# Fitting a nanobody to a HicB antitoxin

A phenylalanine on a beta strand, flanked by small nonpolar side chains, marks this binding site. The target is a HicB family antitoxin from a type II toxin-antitoxin system of Oscillospiraceae, possibly just one domain of it. Every structure and change in binding described here is a computer model's prediction, not an experimental observation.

Target sequence: MIYSYPGCFFQRPDGKYCVVFSDLNNLAAFGSSFDQALANAVNLLAGYIYNLIMKKERIPEPSDIQTLRPYVGDGYSRAFFQTVNVDVDEYAKYYYNSKTEATVTLPRWLEEYARREQIDISAVIQAYLTERYNKQHTVG

Starting nanobody: DVQLQESGGGLVQAGGSLRLSCAASGSISSFIIMGWWRQAPGKEREFVARIMGGENTTLADSVKGRFTISIDSAENTLALQMNRLKPEDTAVYYCFAFDFENYWGQGTQVTVSS

Structure prediction before any mutation:
């Protein structure tokens, strides 16, 4: 799924290059060049949208870039707007290969059963959630 | 060390108008984004309006056509003109400014009676 938002690109007075997404709660990325700031902005945007999807929160509508003026105020320079596109499904694949921790609470008898049987609780949870996720993506 | 001070809140009857102002301790032209958010009792703070670079305005769908956001550079103030007020607009209204740091005012109460 491709998501597109206008990013405001400009240079701060301290020389850093910036991309700001005013439609997405002023999400901001930085770099030592516009290319680096864009690369960081792509990753940051994809993660932000992915998190909204996972939380089932409303995804803000992008502003119409044709209505935006290339000005960000005094002390900032080289301002322009450019659409930043992200493939959130590709981001999800990359993020899937990283690990995070979650804490679960089990009734004592169930925890003891799992431990006695040498059941890997993490593997059970991953298998079930992966199956549910895949059903949502295999609509015929 | 930025301070934002709202004014112009109060009690108004439905259909009436109010104009909120926000004075900044520093030059408002140094902020990338300024805006207004509001919080009704028992609800989460919600976006109302923003202005980027003094020119690019965005309004929440619930207030489009009724509210107008503007900057008065001469007075160094941000304004929110609120017309055709409804009881649903009752909230504490916060001035907001962004320059990679978030700055909030103390809030001003707007109450719209039926």
């Amino acid at each position: 799924m491709i998501y597109s938002y206008p990013g405001c690109f400009f240079q701060r007075p301290d020389g850093k290059y910036c991309v700001v997404f005013s439609d997405l709660n002023n999400l901001a990325a930085f770099g030592s060049s516009f290319d680096q700031a864009l690369a960081n902005a792509v990753n940051l945007l994809a993660g932000y949208i992915y998190n909204l999807i996972m939380k089932k929160e409303r995804i803000p509508e992008p502003s119409d870039i044709q209505t935006l003026r290339p000005y960000v105020g005094d002390g900032y320079s080289r301002a322009f707007f450019q659409t930043v596109n992200v493939d959130v499904d590709e981001y999800a694949k990359y993020y899937y290969n990283s690990k995070t921790e979650a804490t679960v609470t089990l009734p004592r008898w169930l925890e003891e059963y799992a431990r006695r049987e040498q059941i890997d609780i993490s593997a059970v949870i991953q298998a079930y959630l992966t199956e549910r996720y895949n059903k949502q993506h295999t609509v015929g | 060390d930025v301070q934002l001070q709202e004014s112009g809140g109060g009690l108004v009857q439905a259909g009436g108008s109010l104009r909120l102002s926000c004075a900044a301790s520093g030059s408002i032209s140094s902020f990338i984004i300024m805006g207004w958010w509001r919080q009704a009792p028992g609800k989460e703070r919600e976006f109302v309006a923003r202005i980027m670079g003094g020119e690019n305005t965005t309004l929440a769908d619930s207030v489009k056509g009724r509210f107008t956001i503007s900057i008065d550079s001469a007075e160094n103030t941000l304004a929110l003109q609120m017309n055709r007020l409804k009881p649903e607009d009752t909230a504490v209204y916060y001035c907001f400014a962004f320059d990679f740091e978030n700055y909030w005012g103390q809030g001003t109460q707007v109450t719209v009676s039926s």

Residues are numbered sequentially along each chain, not by an antibody scheme. Substitutions are always in the binder, and each variant is made from and compared with the working design, the best one so far.

## The target's strands and their surroundings

What happens with phenylalanine 31 to tryptophan in CDR1, together with methionine 52 to isoleucine in CDR2? Phe31 only grazes target Val72, while Met52 packs against target Cys8, Val20 and Phe81.

Result: Predicted affinity is lower, and the working design stays. The variant has no reliable pose, so its contacts cannot show which substitution is responsible.

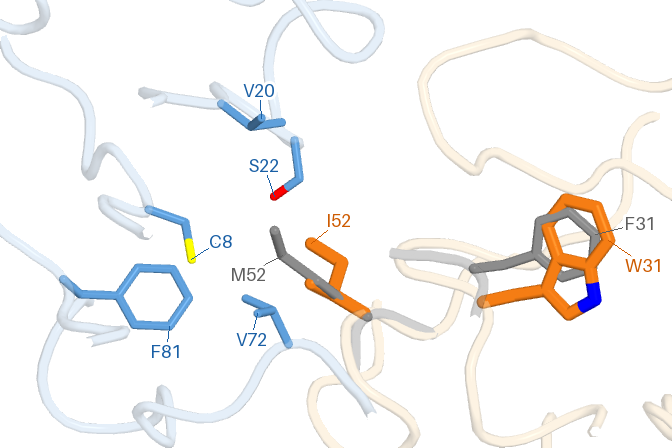
Methionine 52 to isoleucine and phenylalanine 31 to tryptophan, overlaid on the earlier pose near target Cys8, Val20, Val72 and Phe81, with old side chains gray, new ones orange and target residues blue. Dashes in these pictures mark polar contacts in a single prediction; the text goes by what most predictions agree on, which may be fewer bonds.

How does phenylalanine 100 to tryptophan fare in CDR3? Phe100 lies against target Phe10, Arg12, Cys18, Val20, Ala28 and Phe30.

Result: The calculation favors it, and it becomes the working design. The pose shifts, with Trp100 covering target Phe10, Arg12, Tyr17, Cys18 and Phe30. Binder Ile33 moves from target Ser22 and Asn26 to Val139, and binder Trp37 meets target Gly140. Binder Arg50 loses a salt bridge to target Asp23 but gains a hydrogen bond to Asn26. The broader ring probably suits this aromatic patch, though the rearrangement may also contribute.

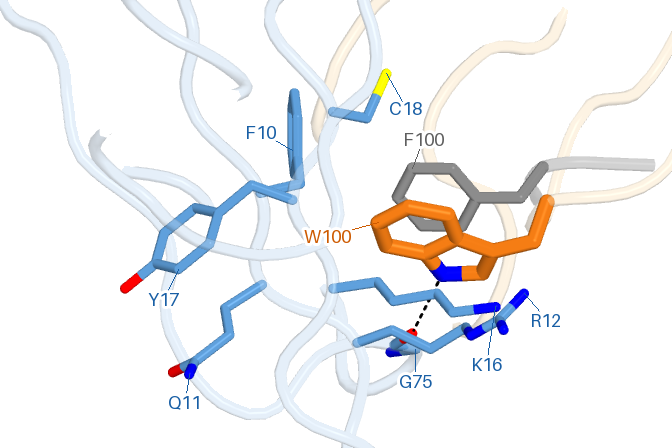
Phenylalanine 100 to tryptophan, with the old binder overlaid on the new pose, near target Phe10, Arg12, Tyr17 and Cys18.

What does glycine 53 to glutamate do in CDR2? Gly53 makes a backbone-to-backbone hydrogen bond with target Val72.

Result: Predicted affinity is much lower, and the substitution is dropped. No dependable pose emerges. A plausible cause is the cost of placing a negative charge among largely nonpolar target residues.

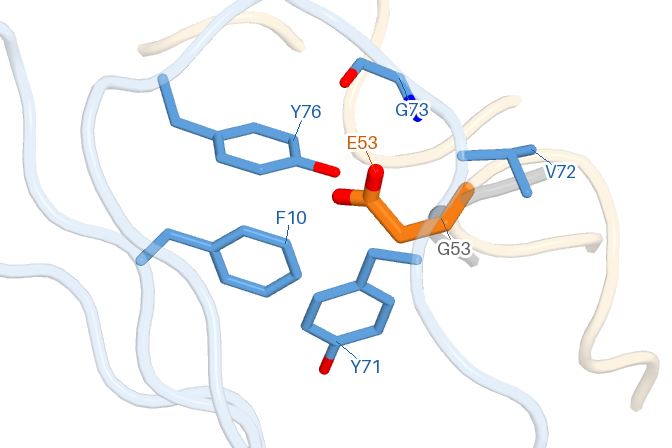
Glycine 53 to glutamate, overlaid on the earlier pose near target Phe10, Tyr71 and Val72.

What about isoleucine 33 to asparagine? This CDR1 residue rests on Val139 in the target's tail.

Result: The variant is strongly disfavored by the calculation and set aside. Its placement is uncertain, but a polar amide is probably a poor partner for valine and may also disturb the nanobody's own packing.

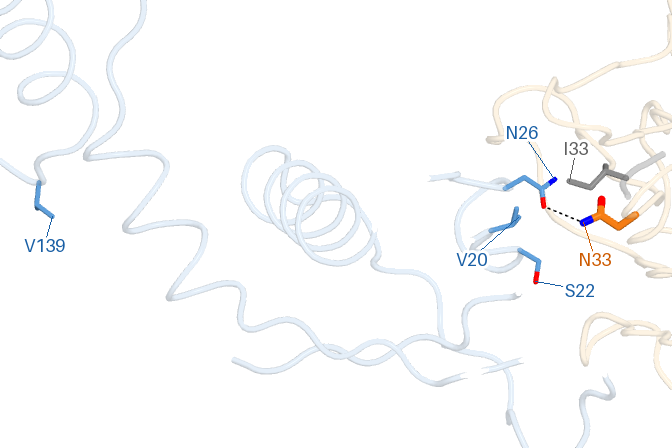
Isoleucine 33 to asparagine, near target Val20, Ser22, Asn26 and Val139.

How does methionine 52 to isoleucine behave alone? Met52 now touches target Cys8, Phe10, Val20 and Ser22.

Result: Predicted affinity is about the same, so Met52 stays. Ile52 keeps only Phe10 and Ser22, suggesting that another nonpolar side chain can serve here. This casts suspicion on Trp31 in the earlier pair, although the pose has since changed.

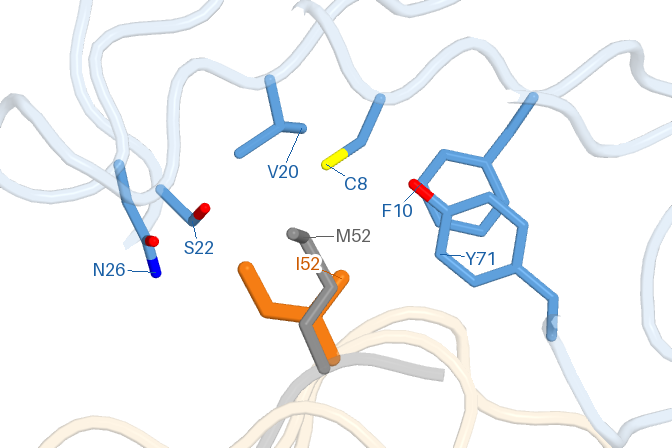
Methionine 52 to isoleucine, near target Cys8, Phe10, Val20 and Ser22.

## Where CDR2 meets the target's loops

What follows from arginine 50 to leucine plus glycine 54 to tyrosine? Arg50 packs against target Asn26 and hydrogen-bonds to it, while Gly54 just brushes target Val72.

Result: The pair gives much lower predicted affinity, and neither is kept. The model finds no convincing pose. Leucine cannot make the side-chain hydrogen bond, and tyrosine may strain a turn suited to glycine, but the effects cannot be separated.

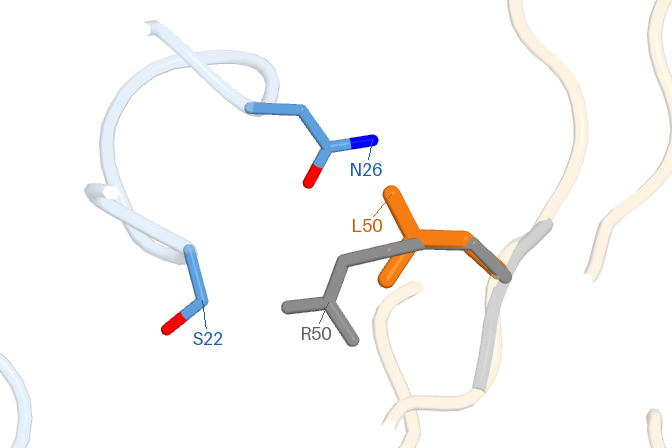
Arginine 50 to leucine, overlaid on the earlier pose near target Ser22 and Asn26.

How does arginine 50 to histidine compare? It replaces the same partner of target Asn26, with no accompanying change.

Result: The calculation strongly disfavors it, and Arg50 remains. There is no trustworthy pose to inspect. Histidine can form hydrogen bonds, but it is shorter, stiffer and usually uncharged, so reach or positive charge may matter here.

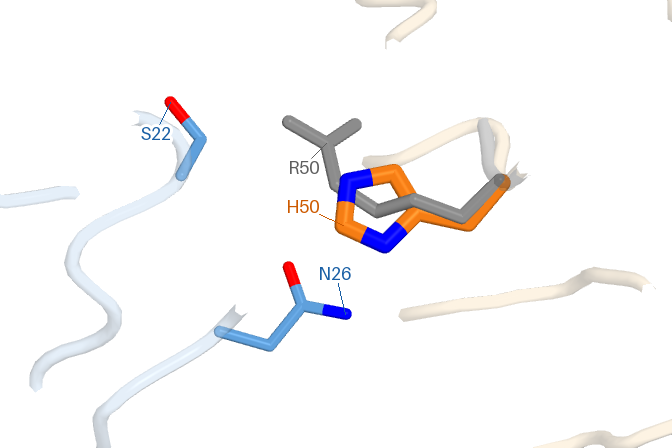
Arginine 50 to histidine, overlaid on the earlier pose near target Ser22 and Asn26.

What happens when glycine 53 to methionine accompanies glutamate 55 to glutamine? Gly53 has its backbone bond to target Val72. Glu55 packs against target Arg69 and Val72 and forms a salt bridge with Arg69.

Result: Predicted affinity is higher, and both enter the working design. Met53 nestles among target Cys8, Tyr71, Ala79, Phe80 and Phe81. Gln55 gives up the salt bridge but keeps the packing, and it hydrogen-bonds to target Arg69 and the backbone of Pro70. In CDR1, binder Ser30 gains hydrogen bonds to target Tyr71 and Asp74, while binder Ser29 loses one to Asp74.

Filling a nonpolar pocket is an attractive explanation, though neither substitution is tested alone. Since methionine fits at 53, glutamate's problem there was probably charge rather than size.

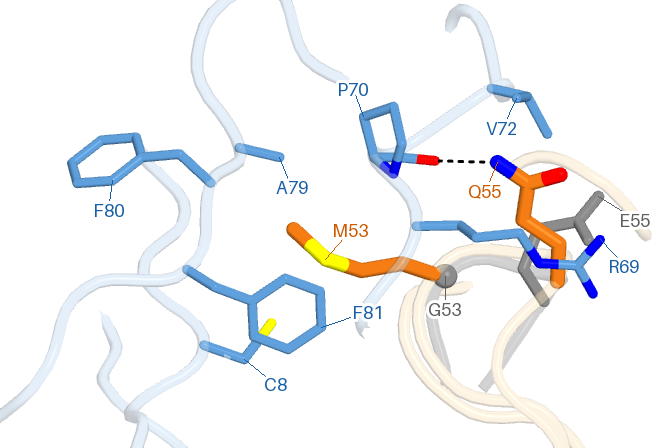
Glycine 53 to methionine and glutamate 55 to glutamine, near target Cys8, Arg69, Pro70, Val72 and Phe81.

What does arginine 50 to lysine change? Arg50 now packs against target Ser22 and Asn26 and hydrogen-bonds to the Ser22 backbone.

Result: Lysine is favored by the calculation and carried forward. Lys50 keeps that backbone bond and adds hydrogen bonds to the side chains of Ser22 and Asn26. Binder Ile33 regains target Asn26, while binder Met53 loses target Phe80. Lysine retains the length and charge that histidine and leucine lack, and its compact tip may fit this polar spot better than arginine's.

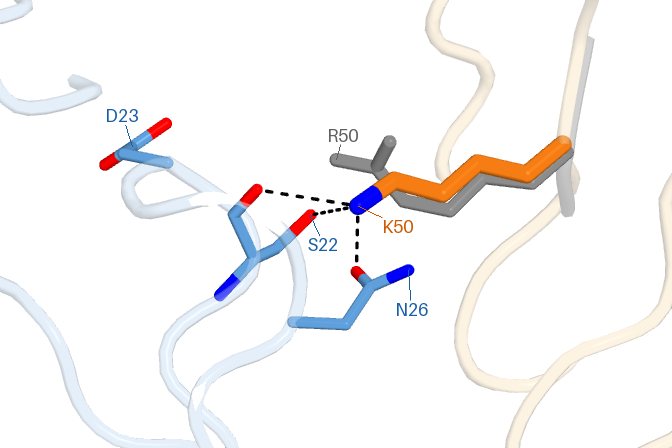
Arginine 50 to lysine, near target Ser22, Asp23 and Asn26.

How does methionine 52 to glutamine fare? Here Met52 sits against target Cys8, Val20 and Ser22.

Result: Predicted affinity is far lower, so Met52 is retained. The variant cannot be placed with confidence. Glutamine is close to methionine in size, so its polarity is the likely problem against cysteine and valine.

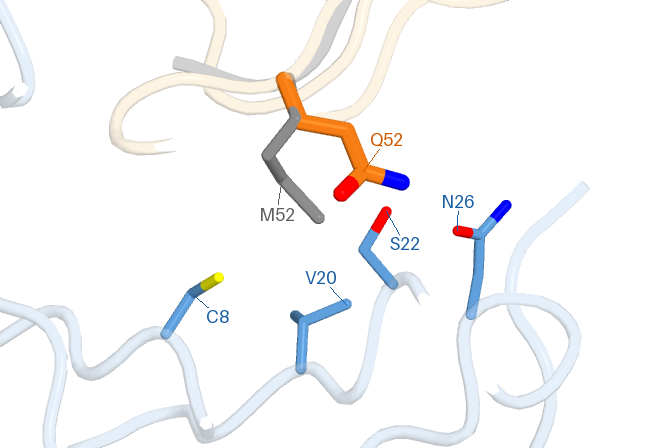
Methionine 52 to glutamine, overlaid on the earlier pose near target Cys8, Val20 and Ser22.

## The target's tail, strand face and rim

What comes of isoleucine 33 to leucine with asparagine 102 to glutamine? Ile33 packs against target Asn26 and Val139, while Asn102, in CDR3, only skims Val139.

Result: The calculation favors this variant, which becomes the working design. Leu33 touches its partners only lightly, but Gln102 packs against Val139 and hydrogen-bonds to the backbone of target Gly140. Binder Met53 regains target Phe80, binder Asn56 reaches target Phe81, and binder Trp100 loses target Tyr76. Glutamine's extra reach may help, but the credit belongs to the pair.

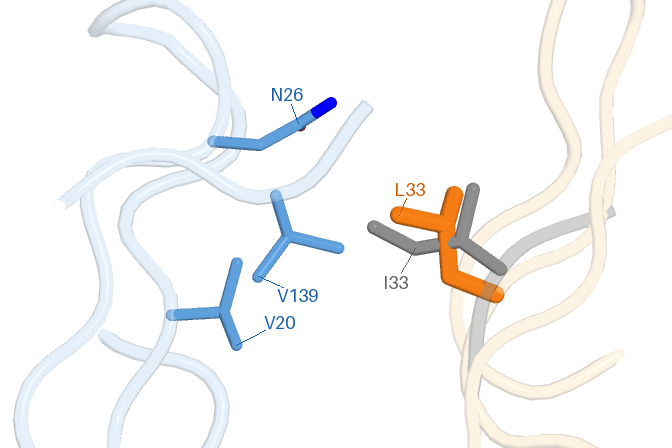
Isoleucine 33 to leucine, near target Val20, Asn26 and Val139.

What does methionine 52 to isoleucine do in this setting? Met52 contacts target Cys8, Val20, Ser22 and Phe81.

Result: Predicted affinity is essentially unchanged, and the working design stands. Ile52 loses Phe81 but keeps the rest. Nonpolar character seems to matter more here than exact shape.

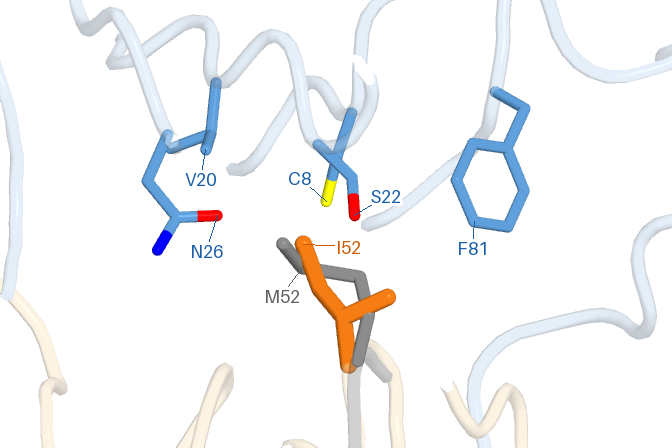
Methionine 52 to isoleucine, near target Cys8, Val20, Ser22 and Phe81.

How does CDR1 respond to phenylalanine 31 to arginine and leucine 33 to proline? Phe31 has slight contact with target Tyr71, as Leu33 does with target Asn26 and Val139.

Result: The pair is strongly disfavored by the calculation and discarded. No reliable pose is found, and such light contacts do not explain the loss. Proline may distort the backbone, or Phe31 may support the loop's shape.

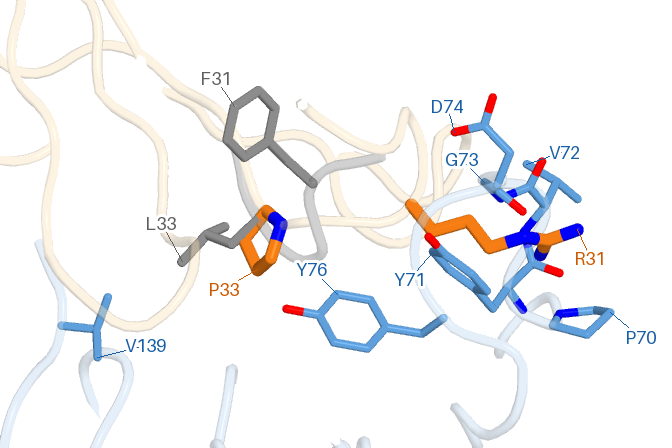
Phenylalanine 31 to arginine and leucine 33 to proline, overlaid on the earlier pose near target Tyr71, Val72 and Val139.

What is the effect of tryptophan 100 to asparagine? Trp100 spans target Phe10, Arg12, Lys16, Tyr17, Cys18 and Phe30.

Result: Much lower predicted affinity leaves Trp100 in place. The pose is uncertain, but a small polar side chain probably cannot cover the surface that phenylalanine and tryptophan do.

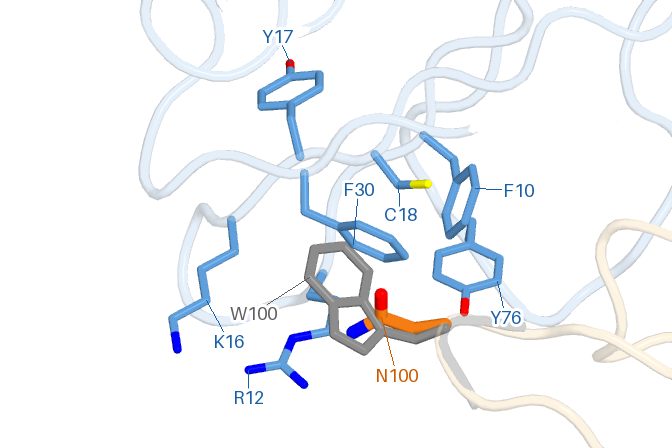
Tryptophan 100 to asparagine, overlaid on the earlier pose near target Phe10, Arg12, Cys18 and Phe30.

What about serine 27 to alanine in CDR1? Ser27 makes marginal contact with target Asp74.

Result: The calculation shows no clear preference, so Ser27 stays. Ala27 has no persistent target contact, suggesting that the hydroxyl contributes little.

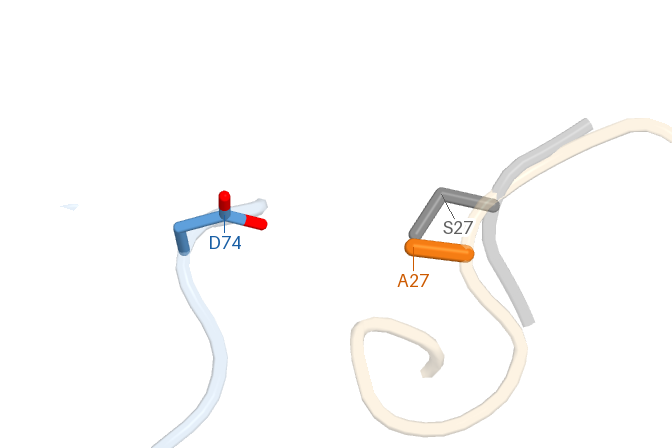
Serine 27 to alanine, near target Asp74.

## What this target wants

The best design carries Leu33, Lys50, Met53, Gln55, Trp100 and Gln102. Its predicted affinity is far higher than that of the starting nanobody, and its interface is modelled with confidence.

Final nanobody: DVQLQESGGGLVQAGGSLRLSCAASGSISSFILMGWWRQAPGKEREFVAKIMMGQNTTLADSVKGRFTISIDSAENTLALQMNRLKPEDTAVYYCFAFDWEQYWGQGTQVTVSS

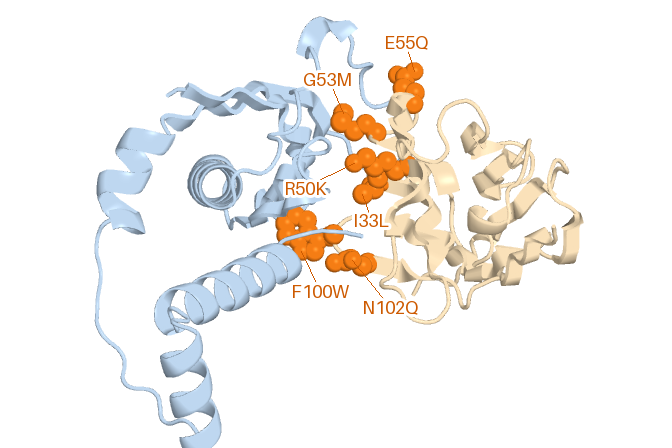
The whole final complex, with the target pale blue, the binder pale orange and the side chains that differ from the start as orange spheres.

The predictions favor a large aromatic at binder position 100, over target Phe10, Cys18 and Phe30, with binder Phe98 alongside. They favor methionine or isoleucine at 52, against target Cys8 and Val20. At 50 they prefer a long, positive hydrogen-bond donor for target Ser22 and Asn26, with lysine the best of those tried.

Other preferences come in pairs. Met53, in the pocket by target Tyr71 and Phe81, is favored together with Gln55 on the Arg69 loop. Leu33 is favored together with Gln102 at the target's tail. Binder Ser29, Ser30 and Asn56 add hydrogen bonds along the target loop from Arg69 to Asp74, though none is varied.

The calculation argues against polar amides at 33, 52 and 100, glutamate at 53 and histidine at 50. Trp31, Arg31, Pro33, Leu50 and Tyr54 appear only in disfavored pairs, so each is suspect without being individually to blame.